Biochemist: The target is a bacterial WYL domain-containing protein: MLELIIDAINKRKEIIFTYSGLNRTAQPAAVGVSTAGNIVLRCFQTKGAHVTAGHEWDLCRVDQISNLSITENVFDDDPPNYRKGDRGMQKIFAEL

The starting binder is a nanobody: QVQLQESGGGLVQPGGSLRLSCAASGFTSRYDFMSWVRQAPGEGREWVSSILLFLDSTFYAKSVKGRFTIARDNVKNTLYLLMDSLKSDDTAVYYCAKSPLGSMFNFDSWGQGTQVTVSS

Predicted starting complex, target first:
């Protein structure tokens, strides 16, 4: 799973996955080790009835992600307000 | 199931060096975190260093960064901690531990520990 997430970030492809009982479609922006020592994915959710304006960003624990797949949808622009050097991560494995 | 056995502890003077070893028997994955955790007398356990072989990623507590080096020999299934510039504050029992991918600090296997004593 981690290898697929890194590949999707490097290729700028949207991903689909299940997290907290919800199906997510998102632009993966960074994956790394959080300050708490968990492997986490920072992503910008682009679809779903649960996604509300101003609440598209999520920080997901990779060990709680299931059913992950990489879509054919490429995103050229960075997600809104994306910044390199995620301050919630002590080590970044991949970022946009 | 994994069995972990530490060795290489001892008595050293301040400024000295030691190399700790952790022999692993049983299966370990390149996706596991392997860690050193220490416990000084009368204190809780303190994480020291971790390695994730899959990405050649190493992690160090601030108190040891620049002085300690974690390494893993996957062929021998052995974890090392190279300790340089030792201080009295480094006196502790040093444990080898394993964590699954996804949580570096969720230790699910432990060794017996090896004593390191740094005394003037």
């Amino acid at each position: 799973m981690l290898e697929l997430i890194i590949d999707a970030i490097n290729k700028r492809k949207e991903i689909i996955f299940t997290y907290s009982g919800l199906n997510r479609t998102a632009q993966p922006a960074a994956v790394g080790v959080s300050t708490a020592g968990n492997i986490v994915l920072r992503c910008f959710q682009t679809k779903g009835a649960h996604v509300t304006a101003g609440h598209e960003w999520d920080l997901c624990r990779v060990d709680q992600i299931s059913n992950l797949s990489i879509t054919e949808n490429v995103f050229d622009d960075d997600p809104p307000n994306y910044r390199k050097g995620d301050r919630g991560m002590q080590k970044i494995f991949a970022e946009l | 199931q994994v069995q972990l056995q530490e060795s290489g502890g001892g008595l050293v003077q301040p400024g000295g060096s030691l190399r700790l070893s952790c022999a692993a028997s049983g299966f370990t994955s390149r996706y596991d975190f392997m860690s050193w955790v220490r416990q000084a007398p009368g204190e809780g356990r303190e994480w020291v260093s971790s390695i994730l072989l899959f990405l050649d990623s190493t992690f160090y507590a601030k108190s040891v960064k620049g002085r300690f080096t974690i390494a893993r020999d996957n062929v021998k299934n052995t974890l090392y901690l190279l300790m340089d510039s030792l201080k009295s504050d480094d006196t502790a029992v040093y444990y080898c531990a394993k964590s699954p991918l996804g949580s570096m600090f969720n230790f699910d296997s432990w060794g017996q520990g090896t004593q390191v004593t740094v005394s003037s």

With each chain numbered sequentially, how does the nanobody sit?

Structural biologist: Every structure and binding outcome here is a computer prediction, not a measurement. In CDR1, Arg30 forms a salt bridge with target Glu3, and Phe33 meets target Ile39. CDR2 lays Leu52, Phe54, Leu55 and Phe59 across a largely hydrophobic surface, including the target's Leu2, Val33 and Phe93. In CDR3, Gly102 and Met104 make backbone hydrogen bonds to target Ile39 and Gly37, respectively.

Biochemist: What comes of the first trial, S57A with L101T?

Structural biologist: The variant is expected to be a stronger binder and becomes the current lead. In CDR2, Ala57 only grazes target Lys91 and Phe93, as serine does. In CDR3, Leu101 rests against target Ile39, whereas threonine just brushes target Asp63. These contacts don't explain the gain.

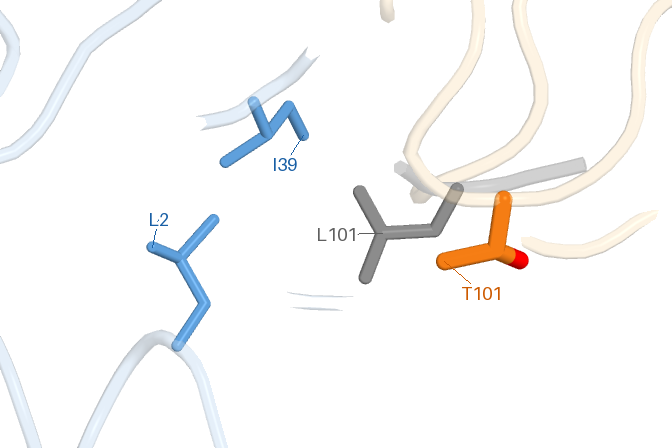
L101T near target Leu2 and Ile39, with the old side chain gray, the new one orange and target residues blue. Dashes in these pictures mark polar contacts in a single prediction; the text goes by what most predictions agree on, which may be fewer bonds.

Biochemist: And adding Y31I, L53P and S103R?

Structural biologist: Predicted binding is stronger, so all three carry forward. Tyr31 contacts target Leu2 and hydrogen-bonds to Glu3, while isoleucine only skims Leu2 and Ile39. Binder position 103 trades a hydrogen bond to target Asn38 for a salt bridge with Asp63, though near the target's positive Arg61. Neither residue at 53 keeps a steady contact, but the binder's Ala57 now settles against target Phe93.

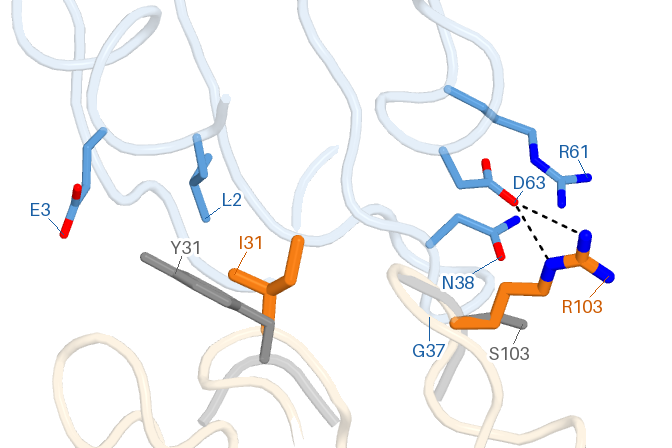
S103R and Y31I amid target Leu2, Glu3, Asn38, Arg61 and Asp63.

Biochemist: What about L52R and A57Q in CDR2?

Structural biologist: Expect a far weaker binder. In the current lead, Leu52 lies against target Ile39 and Phe93, and Ala57 against Phe93. The variant has no reliable pose, so I can only infer that long polar side chains suit this greasy patch poorly.

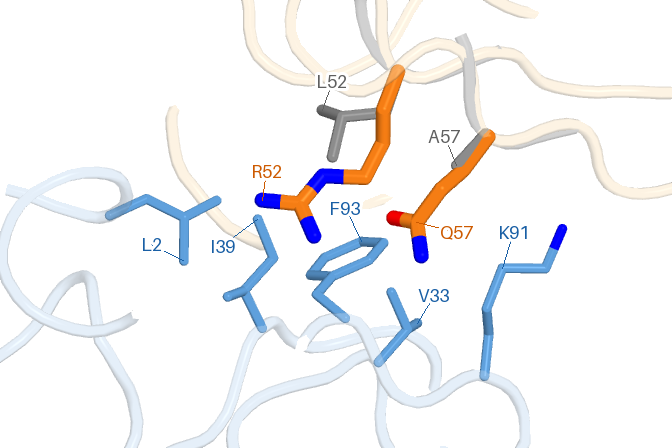
L52R and A57Q laid onto the earlier pose, near target Ile39 and Phe93.

Biochemist: How do F54H and F105D fare?

Structural biologist: Binding is predicted to be much weaker. Phe54 covers Leu2, Glu3 and Ile6 on a target helix, and Phe105 in CDR3 covers target Ala36 and Gly37. The new side chains can't be placed confidently, but both are more polar and probably cost more to bury.

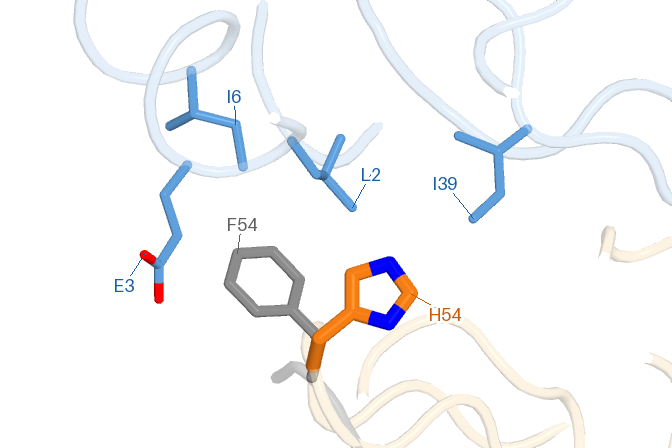
F54H on the earlier pose, beside target Leu2, Glu3 and Ile6.

Biochemist: And L55R with F59D?

Structural biologist: That is expected to be a far weaker binder. Leu55 contacts target Phe93, while Phe59 spans the target's strand residues Val33, Gln90 and Lys91. Aspartate might seem a partner for that lysine, but no dependable pose emerges, suggesting that nonpolar coverage matters more here.

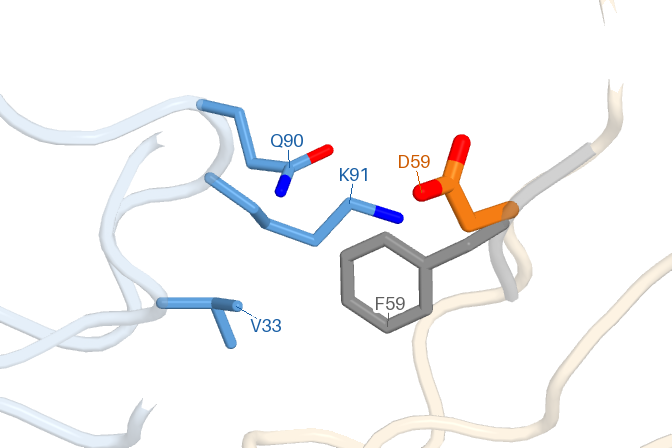
F59D on the earlier pose, with target Val33, Gln90 and Lys91.

Biochemist: What happens with R30K, M104T and F105S?

Structural biologist: Modelled binding weakens sharply, with no trustworthy pose. The replacements alter Arg30's salt bridge to target Glu3 and the CDR3 segment covering target Ala36 and Gly37. Lysine keeps the charge and threonine could keep Met104's backbone bond, so lost packing is plausible, though no single replacement can be blamed.

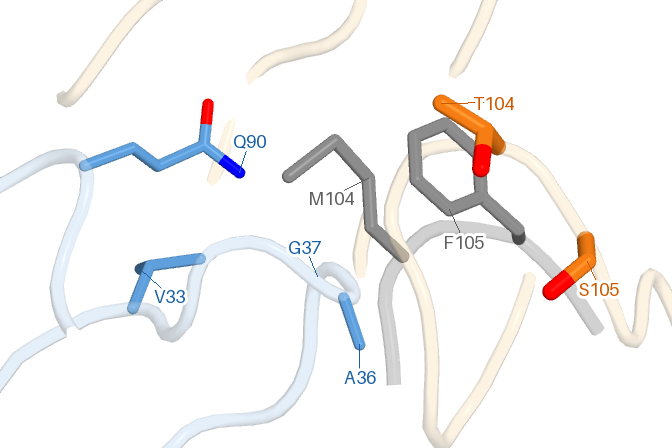
M104T and F105S on the earlier pose, near target Ala36 and Gly37.

Biochemist: How about L55W and G102M?

Structural biologist: A much weaker binder is expected, and its placement is uncertain. Gly102 bonds to the backbone of target Ile39, an approach that may leave no room for a side chain. Tryptophan may also be too bulky for Leu55's place against target Phe93.

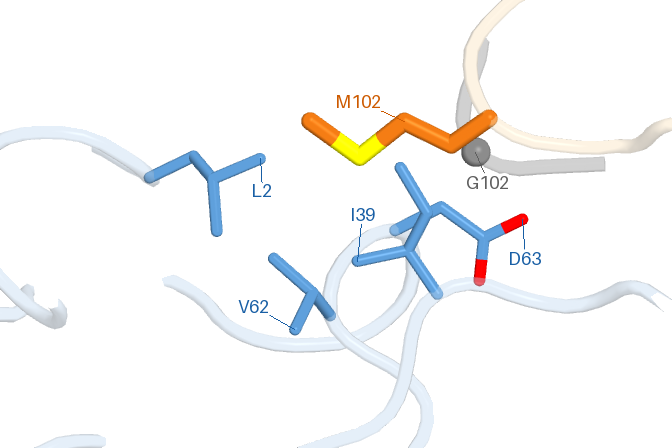
G102M with target Leu2, Ile39, Val62 and Asp63.

Biochemist: And F54Y with G102S?

Structural biologist: This pair is also predicted to bind far more weakly, without a settled pose. Tyrosine's hydroxyl may be unwelcome where Phe54 meets the target helix, and even serine might disturb Gly102's backbone bond to target Ile39.

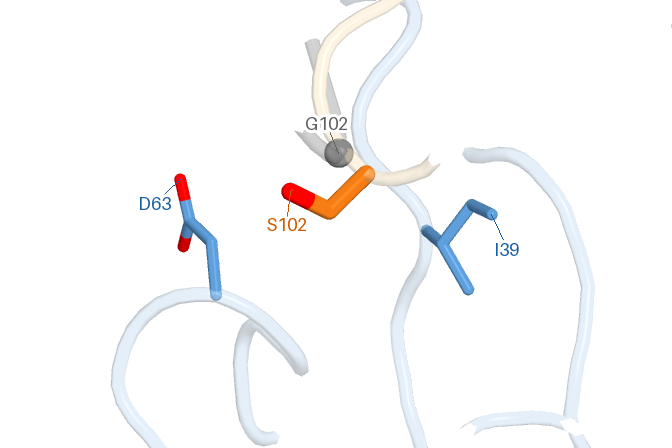
G102S beside target Ile39 and Asp63.

Biochemist: What do L52Q and A57P do?

Structural biologist: They greatly weaken expected binding. The new contacts are unresolved, but glutamine would put a polar group where Leu52 meets target Ile39 and Phe93, as arginine would. Proline could distort the backbone that holds Ala57 against Phe93.

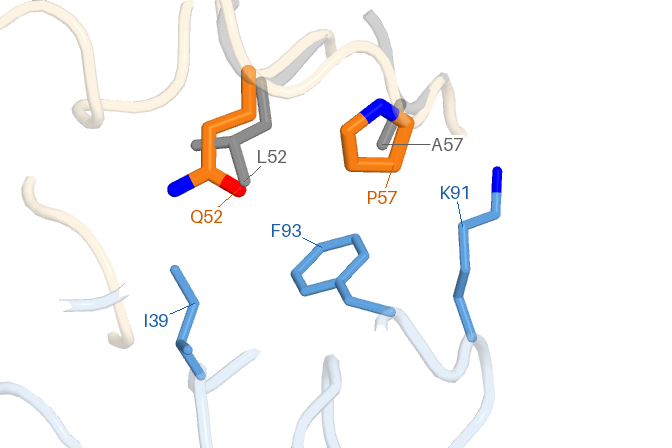
L52Q and A57P on the earlier pose, with target Ile39, Lys91 and Phe93.

Biochemist: What if I31Y and R103S restore two starting residues?

Structural biologist: Predicted binding is about the same, and the current lead stays. Tyr31 regains target Leu2 and its hydrogen bond to Glu3. Ser103 only grazes target Gly37 and Asn38, losing both the Asp63 salt bridge and the like-charge approach to Arg61. These effects may offset one another. Since Pro53 remains, L53P probably underlies the second trial's gain, perhaps by shaping CDR2.

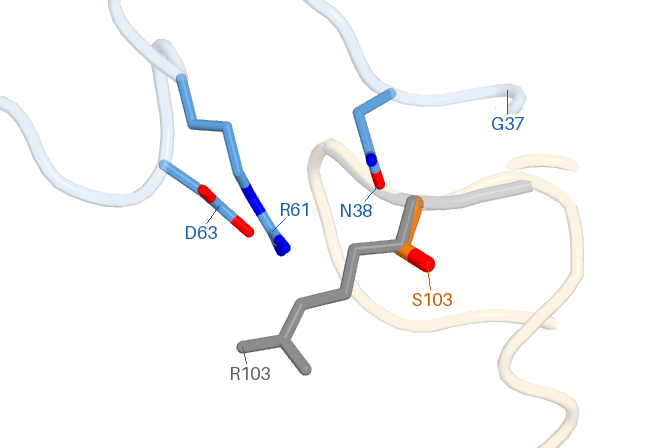
R103S near target Gly37, Asn38, Arg61 and Asp63.

Biochemist: And T58D with F59Q?

Structural biologist: The expectation is a far weaker binder, with no clear pose. Thr58 only brushes target Lys91, whereas Phe59 lies across target Val33, Gln90 and Lys91. Both replacements tried at 59 remove the ring, a likely cost, though neither comes alone.

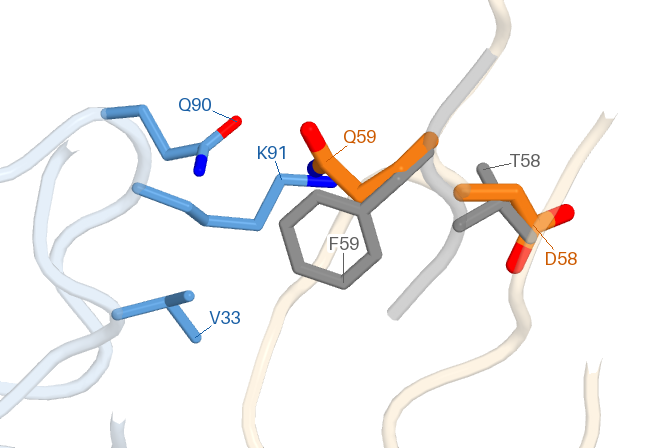
F59Q and T58D on the earlier pose, by target Val33, Gln90 and Lys91.

Biochemist: What of F54K, T101E and R103D?

Structural biologist: Computed binding is much weaker, and the new contacts are uncertain. Lysine removes Phe54's ring from the target helix. Thr101 sits near target Asp63 and Arg103 pairs with it, so two acidic side chains there could be repelled.

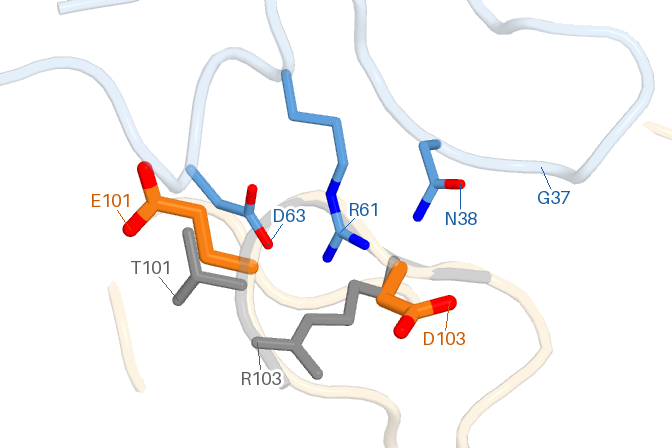
R103D and T101E with target Asn38, Arg61 and Asp63.

Biochemist: How does the trial of F33H, L55W and G102L go?

Structural biologist: It is expected to give a far weaker binder, which can't be reliably positioned. Histidine adds polarity where Phe33 meets target Val33 and Ile39. Tryptophan and leucine might crowd target Phe93 and the backbone bond to Ile39, respectively.

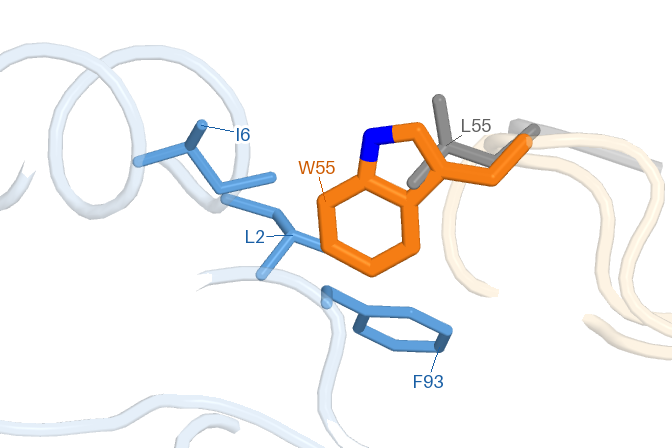
L55W on the earlier pose, near target Leu2, Ile6 and Phe93.

Biochemist: And T28I with D32S in CDR1?

Structural biologist: This is expected to be a stronger binder, and it becomes the current lead. Neither position touches the target consistently, before or after, but the binder's Phe54 now reaches target Phe93. The effect may be indirect, through a shift in the loops.

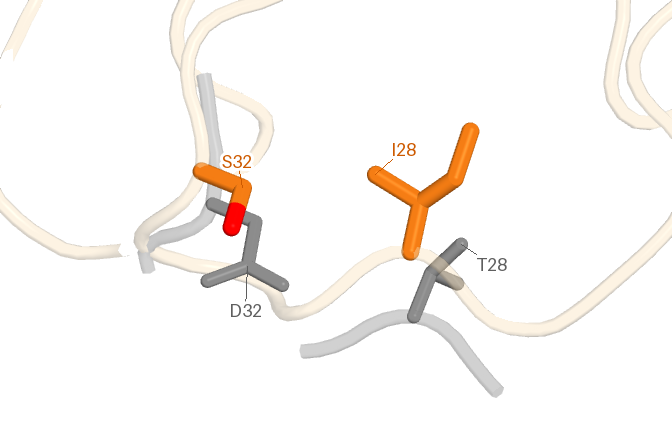
T28I and D32S, with no target residue close enough to draw.

Biochemist: What about F33T and L52I?

Structural biologist: Predicted binding falls steeply, leaving no convincing pose. Phe33 and Leu52 share target Ile39, and reach Val33 and Phe93, respectively. Threonine is much smaller than phenylalanine, and isoleucine branches closer to the backbone than leucine, so shape may matter alongside hydrophobicity.

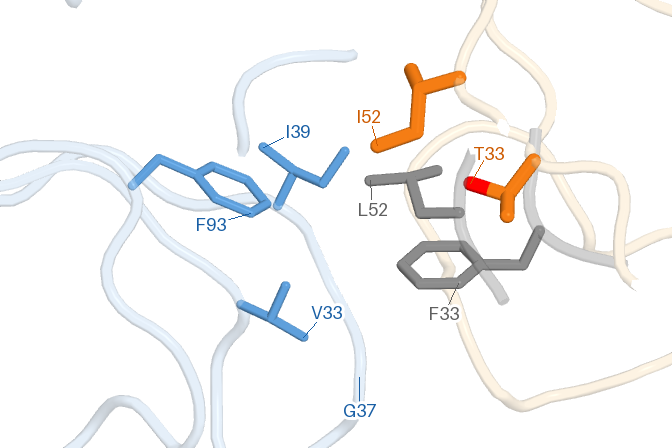
F33T and L52I with target Val33, Ile39 and Phe93.

Biochemist: And F54L with M104Y?

Structural biologist: Again a much weaker binder is expected, with its pose in doubt. Leucine may not span the target's Leu2, Glu3, Ile6 and Phe93 as Phe54 does. A rigid tyrosine ring may fit against target Gly37 less well than flexible Met104, straining the backbone bond.

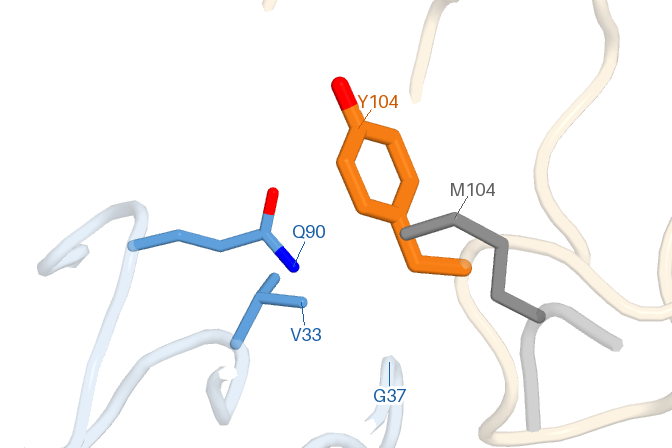
M104Y near target Val33, Gly37 and Gln90.

Biochemist: Which design comes out best overall?

Structural biologist: The one carrying T28I, Y31I, D32S, L53P, S57A, L101T and S103R: QVQLQESGGGLVQPGGSLRLSCAASGFISRISFMSWVRQAPGEGREWVSSILPFLDATFYAKSVKGRFTIARDNVKNTLYLLMDSLKSDDTAVYYCAKSPTGRMFNFDSWGQGTQVTVSS

It is expected to be a far stronger binder than the start, though confidence in its modelled interface is moderate.

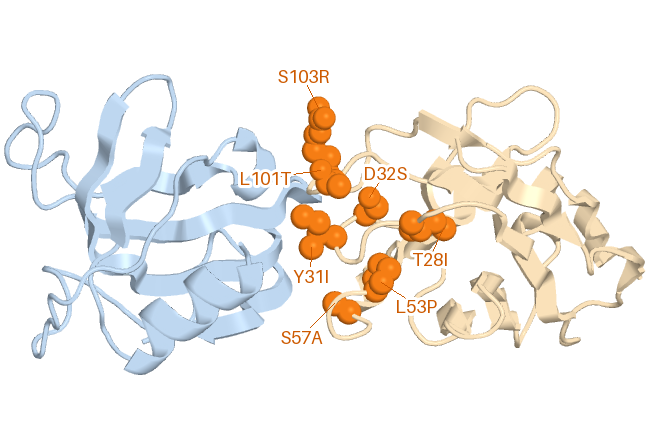
The final complex, with the target pale blue, the binder pale orange and changed side chains as orange spheres.

Biochemist: So what does this target want from a binder?

Structural biologist: The predictions favor a closely fitted hydrophobic face: Phe33 and Leu52 around target Ile39, Phe54 on the helix bearing Leu2 and Ile6, Leu55 and a small Ala57 against target Phe93, and Phe59 over target Val33, Gln90 and Lys91. In CDR3 they favor Gly102 and Met104 bonded to the target backbone, with Phe105 on target Ala36. Arg30 pairs with target Glu3, while Arg103's salt bridge looks dispensable, at least with Tyr31 present.

The predicted gains come from positions around that core. Avoid adding charge, polarity or bulk within it, and be wary even of conservative replacements there. Because the replacements come in groups, the evidence is firmer for the whole face than for any one residue.